# Substitutions in a nanobody against a Stenotrophomonas LprI-like protein

The starting design is a 126-residue nanobody that sits mainly on helices of its target, a lysozyme inhibitor LprI-like N-terminal domain-containing protein from Stenotrophomonas.

Target sequence: MDCDGTPCRPDDSYNRANLRAQYKACTAASGGLTTAIQACMDEEFHWQQARLRNAWETIADGPDSEFKDKLADEQAAYMRDTDSHCRIDPASQGQDQLLDAQSCRINRYANRADVLEKLINK

Starting nanobody: QVQLQESGGGLVQAGGSLRLSCAASGSIFRVYSVGWYRQAPGKEREFVAGISGDGGTLYADSVKGRFTISRDNAKNTVYLQMNSLKPEDTAVYYCAVNTLGLLGGGLRREANYDYWGQGTQVTVSS

Modelled complex:
Amino acid sequence: MDCDGTPCRPDDSYNRANLRAQYKACTAASGGLTTAIQACMDEEFHWQQARLRNAWETIADGPDSEFKDKLADEQAAYMRDTDSHCRIDPASQGQDQLLDAQSCRINRYANRADVLEKLINK
Amino acid sequence: QVQLQESGGGLVQAGGSLRLSCAASGSIFRVYSVGWYRQAPGKEREFVAGISGDGGTLYADSVKGRFTISRDNAKNTVYLQMNSLKPEDTAVYYCAVNTLGLLGGGLRREANYDYWGQGTQVTVSS
Repeated sequence: MDCDGTPCRPDDSYNRANLRAQYKACTAASGGLTTAIQACMDEEFHWQQARLRNAWETIADGPDSEFKDKLADEQAAYMRDTDSHCRIDPASQGQDQLLDAQSCRINRYANRADVLEKLINK
Repeated sequence: QVQLQESGGGLVQAGGSLRLSCAASGSIFRVYSVGWYRQAPGKEREFVAGISGDGGTLYADSVKGRFTISRDNAKNTVYLQMNSLKPEDTAVYYCAVNTLGLLGGGLRREANYDYWGQGTQVTVSS
């Protein structure tokens, strides 16, 4: 769940996203084992990252425009924000924090891919 | 699709300098992260240096203080200035790009780079 002992973030994009059914099935079948959950997350992250990369490169390969330049700045800021907020607290180096950080990144990538894919489809 | 073209390799005496260039295609170069890797004969490819879109850098310990990575976004080019070269720096040098942008330790991970150049040979004679 979202606020596991830490303050909730005001932006829900770190905590919720439309993720694949096979990812949900993978984590449900894990039996709560951290290494099995990590494997599920790695697969989902790779898929969402490829999705985001493909959408971004489709836009980047398009004609030059002020909109594209603005979107490039927004993309850079989004990735920097994701890196900053989806980090392991150096004082709290447990496996749960590793899972939370990766879940945060998966959600951020999926939500951004959703946005960019909509822009392509306009 | 990003296309990469390395240049600036060659033969140099120990203690000398070379500057490698990596020119990238694409209109949004300022977002890209670029890494330099090298592979000596019979060895695994290894990280040398990386630079993020915002100019943050990371170096392998073996090259810190001798190599400097930099970028010129107007020319879509990343440079690797290699000073105080040693025979053990002899290798094929590859540039690599991630189009989403990598920060911090992510610059070091070979798997994060989606596009790779063909390589340029650097040979340092004793």

Numbering is sequential along each chain, without antibody conventions. CDR1 lies against the target's Trp56 and the stretch from Lys68 to Asp73, while CDR3 reaches Arg53, Trp56, Glu57, Arg80 and Asp83. All structures and binding effects here are computed, not measured, and may be mistaken.

Each trial modifies the best design so far, called the reference. Substituted residues are always the binder's.

## Serine in place of Val31, phenylalanine in place of Asp54

Val31 in CDR1 packs against the target's Trp56 and Ala72, while Asp54 in CDR2 only grazes its Arg80. The binding prediction for this pair is a large loss. No reliable pose emerges. Removing either a nonpolar contact or a negative charge could be responsible.

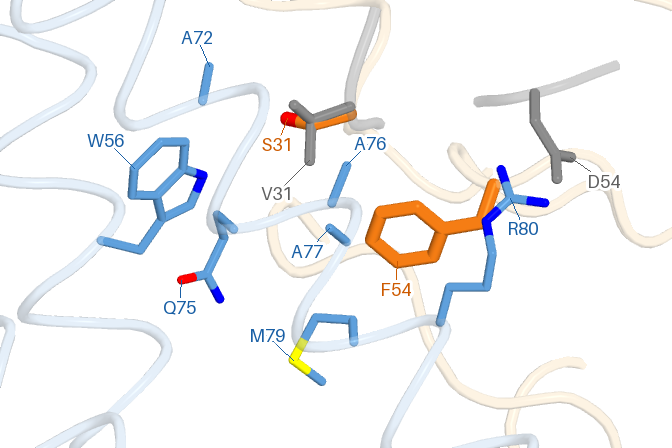
Serine in place of Val31 and phenylalanine in place of Asp54 near Trp56, Ala72 and Arg80, with old side chains gray, new ones orange and target residues blue. Each close-up shows one of several predicted models, with close polar atoms joined by dashes; a bond that most other predictions lack is treated as absent in the text.

## Aspartate in place of Arg30

Arg30 in CDR1 forms salt bridges with the target's Asp69 and Asp73 and hydrogen-bonds to the Asp69 backbone. Introducing aspartate sharply lowers predicted affinity. The binder cannot be placed with confidence, probably because an acid now faces two other acids.

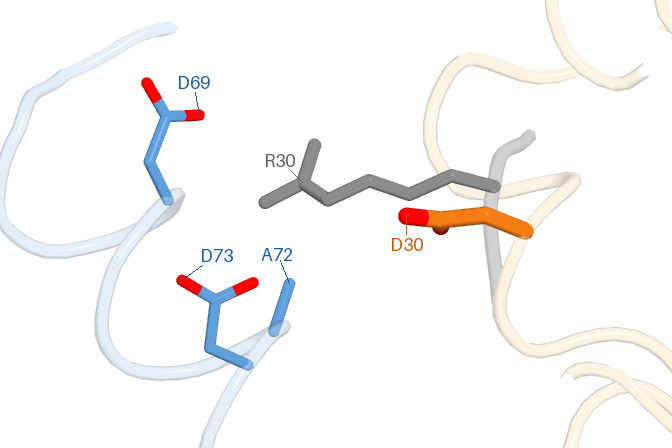
Aspartate in place of Arg30, near Asp69 and Asp73.

## Glutamine in place of Leu103

Leu103 in CDR3 rests on the target's Arg80 and Asp83. For the glutamine variant, modelled binding improves greatly, and it becomes the reference. Gln103 touches the same residues, and a polar amide plausibly suits these charged neighbors better. Hydrogen bonds also appear from the binder's Leu100 backbone to the target's Gln75, and from its Asn112 to the target's Gln49.

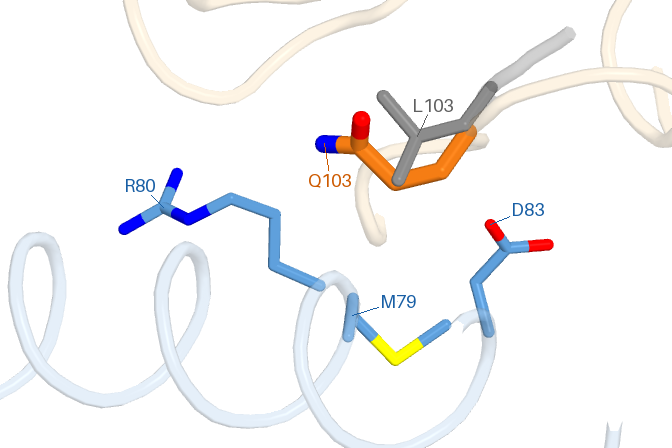
Glutamine in place of Leu103, near Met79, Arg80 and Asp83.

## Leucine in place of Ile28, serine in place of Ala111

Ile28 in CDR1 packs against the target's Trp56, Ala60, Lys68 and Ala72; Ala111 in CDR3 brushes its Gln49. The computed result is a gain in binding, and both substitutions are carried forward. Leu28 keeps the same partners, while Ser111 lightly touches the target's His46 and Gln49. These similar contacts do not reveal which substitution helps.

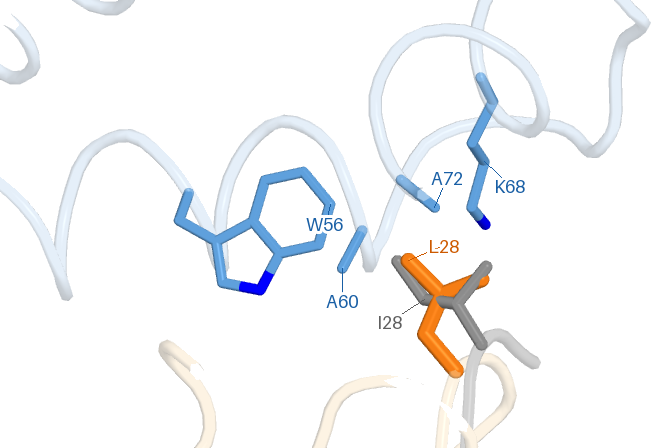
Leucine in place of Ile28, near Trp56, Ala60, Lys68 and Ala72.

## Leucine in place of Gln103

In this reference, Gln103 lies against the target's Met79, Arg80 and Asp83. Restoring leucine lowers expected affinity steeply, so glutamine stays. Leucine reaches all the same residues, which again suggests that polarity matters more here than contact alone.

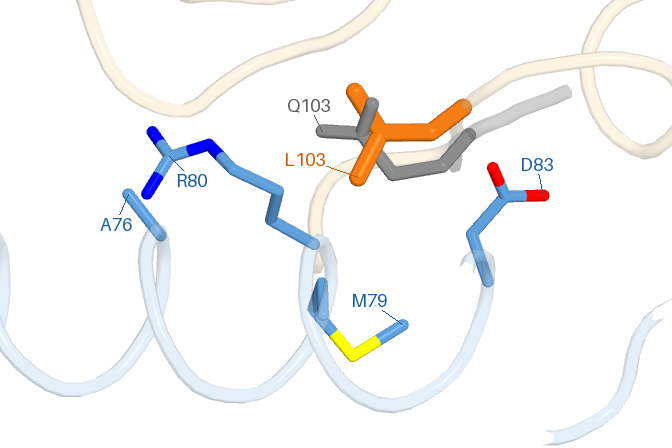
Leucine in place of Gln103, near Met79, Arg80 and Asp83.

## Phenylalanine in place of Asp54

Asp54 now makes a salt bridge with the target's Arg80. With phenylalanine as the only change, predicted binding deteriorates badly. The ring packs against the target's Ala76 and Arg80, but apparently cannot make up for the charge pair. This substitution could account for the first trial's loss, though Ser31 remains untested alone.

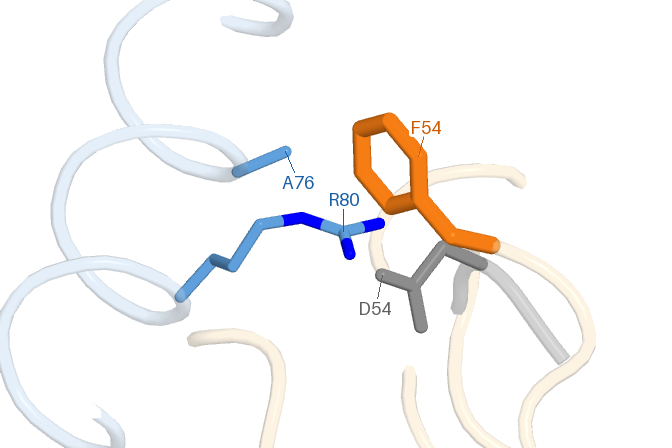
Phenylalanine in place of Asp54, near Ala76 and Arg80.

## Proline in place of Arg109

Arg109 in CDR3 forms a salt bridge with the target's Asp42. The binding forecast for proline is essentially no change, and the reference stands. Pro109 makes no lasting target contact, so this bridge seems dispensable, perhaps because it lies at the interface's edge.

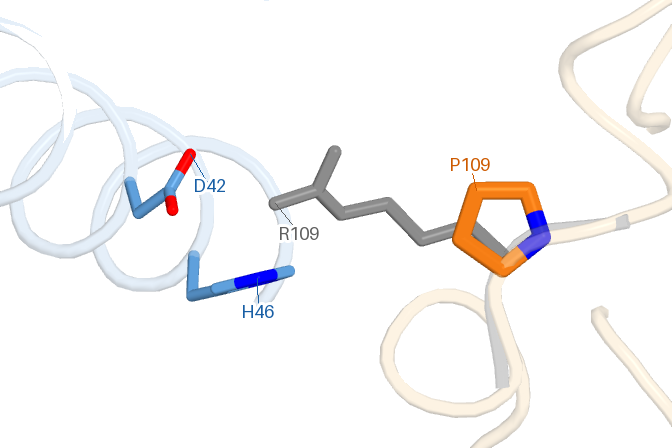
Proline in place of Arg109, near Asp42 and His46.

## Isoleucine in place of Thr99

Thr99 in CDR3 packs against and hydrogen-bonds to the target's Glu57, and its backbone bonds to the target's Trp56. Introducing isoleucine keeps predicted affinity about level, so threonine stays. Ile99 retains the backbone bond and packs against Arg53, Trp56 and Glu57, possibly offsetting the lost hydroxyl. Elsewhere, the backbone of the binder's Gln1 bonds to Glu57, and its Leu28 loses contact with the target's Ala72.

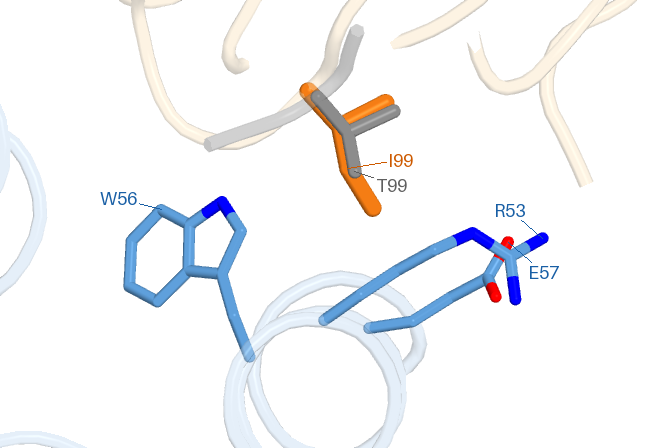
Isoleucine in place of Thr99, near Arg53, Trp56 and Glu57.

## Isoleucine in place of Leu102

Leu102 in CDR3 has no persistent contact with the target. For the isoleucine variant, computed binding improves, making it the reference. Ile102 only skims the target's Met79 and Tyr109, too little to explain the gain. Branching nearer the backbone may help shape the loop.

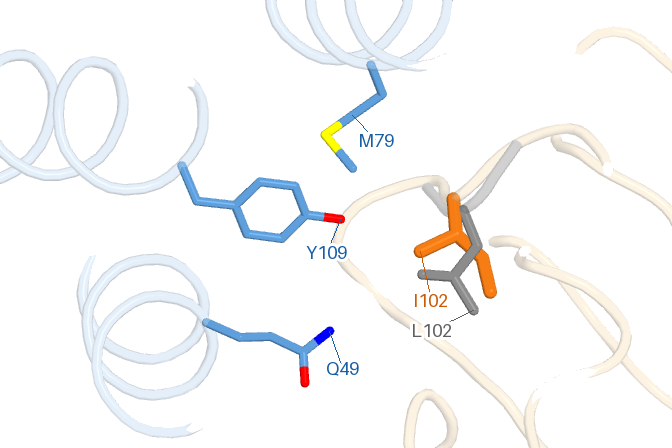
Isoleucine in place of Leu102, near Met79 and Tyr109.

## Proline in place of Leu28

Leu28 covers the target's Trp56, Ala60, Lys68 and Ala72. The prediction for proline is no real change in binding, and leucine is kept. Pro28 touches only Trp56 and Ala72, suggesting that these are the more important partners.

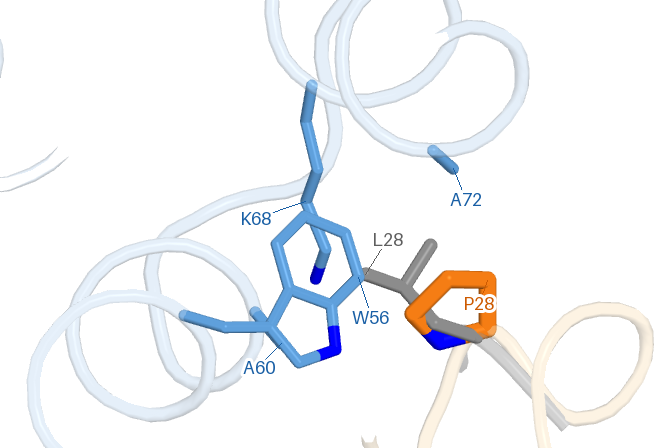
Proline in place of Leu28, near Trp56, Ala60, Lys68 and Ala72.

## Tyrosine in place of Ser111

Ser111 makes only glancing contact with the target's Gln49. Introducing tyrosine leaves expected affinity much as it was, so serine remains. The ring packs against the target's Phe45 and His46, but added contact here seems to bring little benefit.

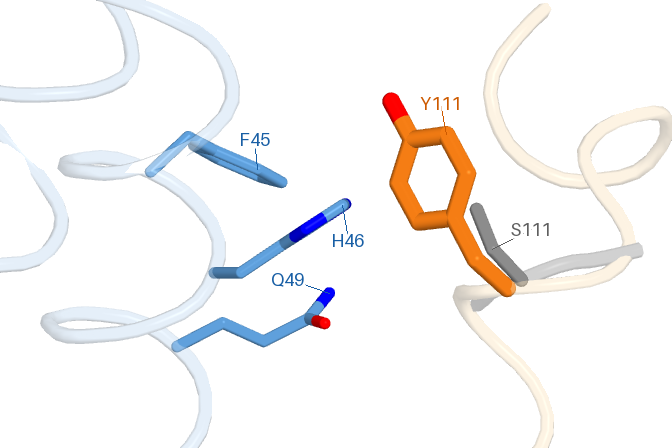
Tyrosine in place of Ser111, near Phe45, His46 and Gln49.

## Valine in place of Asn98

Asn98, early in CDR3, scarcely reaches the target's Gln49. For the valine variant, modelled binding deteriorates severely, and asparagine is retained. Val98 has no stable target contact. So small a difference cannot explain the loss; the amide may instead support the loop's conformation.

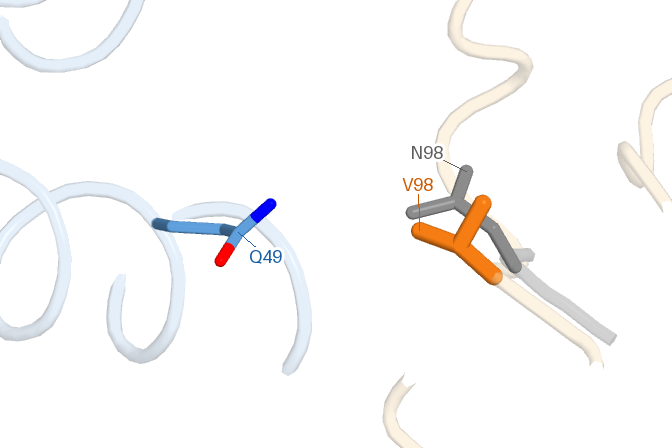
Valine in place of Asn98, near Gln49.

## Aspartate in place of Asn112

Asn112 in CDR3 hydrogen-bonds to the target's Gln49. Predicted binding shows no clear change with aspartate, and the reference holds. Asp112 preserves the bond, probably because either side chain can accept it. The binder's Arg109 also comes near the target's like-charged Arg105, without evident net cost.

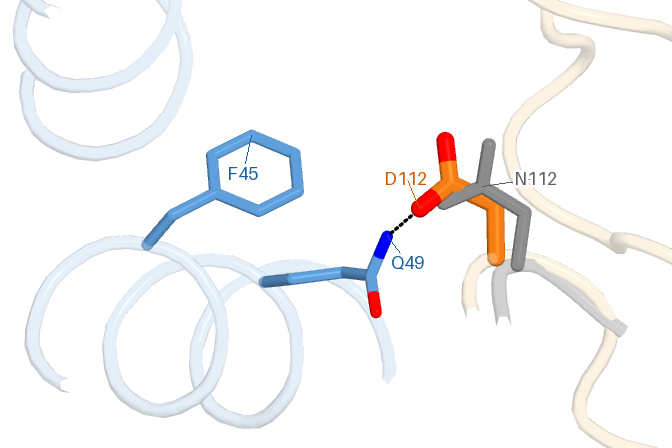
Aspartate in place of Asn112, near Phe45 and Gln49.

## Asparagine in place of Gly105

Gly105 in CDR3 is in marginal contact with the target's Asp83. Introducing asparagine roughly maintains computed affinity, so glycine stays. Asn105 is just as loosely engaged, suggesting that its side chain lies mostly in solvent.

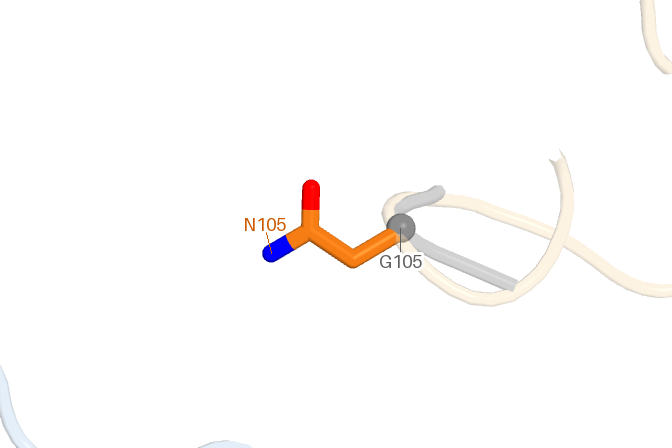
Asparagine in place of Gly105, with no target residue close enough to draw.

## Tyrosine in place of Thr99

Thr99 still hydrogen-bonds to the target's Trp56 and Glu57. For the tyrosine variant, predicted binding deteriorates sharply, and threonine is kept. Tyr99 retains the backbone bond to Trp56 and packs against Glu57 without bonding to it. Isoleucine also gives up that bond yet is tolerated, so tyrosine's bulk or shape is the likelier cause.

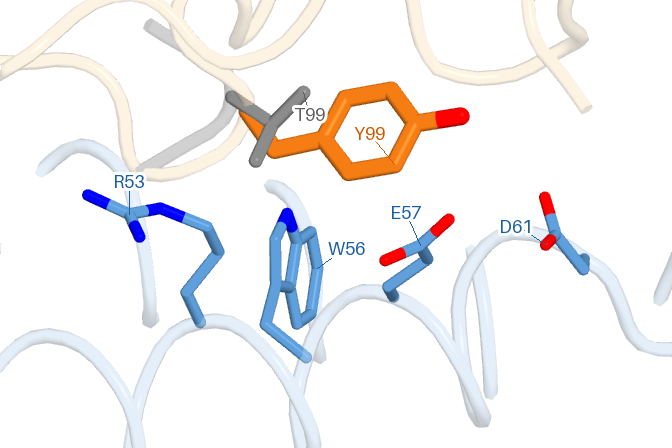
Tyrosine in place of Thr99, near Arg53, Trp56, Glu57 and Asp61.

## The resulting design and what the target favors

The best design carries Leu28, Ile102, Gln103 and Ser111. It is predicted to bind far better than the starting nanobody, with a confidently modelled interface.

Final nanobody: QVQLQESGGGLVQAGGSLRLSCAASGSLFRVYSVGWYRQAPGKEREFVAGISGDGGTLYADSVKGRFTISRDNAKNTVYLQMNSLKPEDTAVYYCAVNTLGIQGGGLRRESNYDYWGQGTQVTVSS

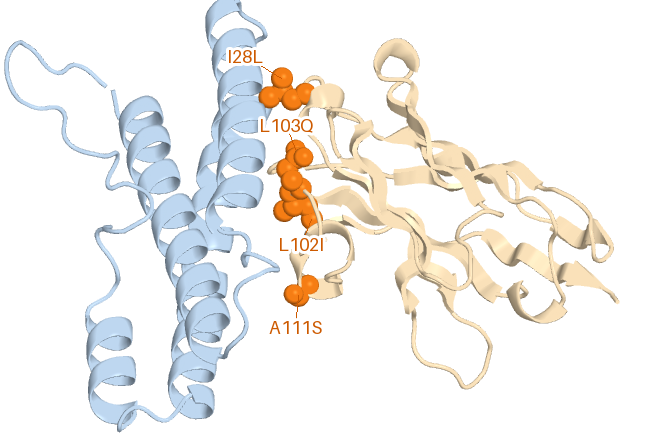
The final complex, with the target pale blue, the binder pale orange and side chains that differ from the start as orange spheres.

The predictions favor nonpolar side chains at binder positions 28, 31 and 100 around the target's Trp56, with a compact, branched residue at 99. Around this center, they favor Arg30 facing the target's Asp69 and Asp73, Asp54 facing its Arg80, and polar Gln103 against its Met79, Arg80 and Asp83. Asparagine at 98 and isoleucine at 102 are preferred despite little direct contact.

The binder's Ser27, Asp114 and Tyr115 make polar contacts with the target's Lys68, Arg53 and Glu57, respectively, but are untested. Binder positions 105, 109, 111 and 112 tolerate the alternatives tried. The predictions argue against an acid at 30, phenylalanine at 54, valine at 98, tyrosine at 99 and leucine at 103.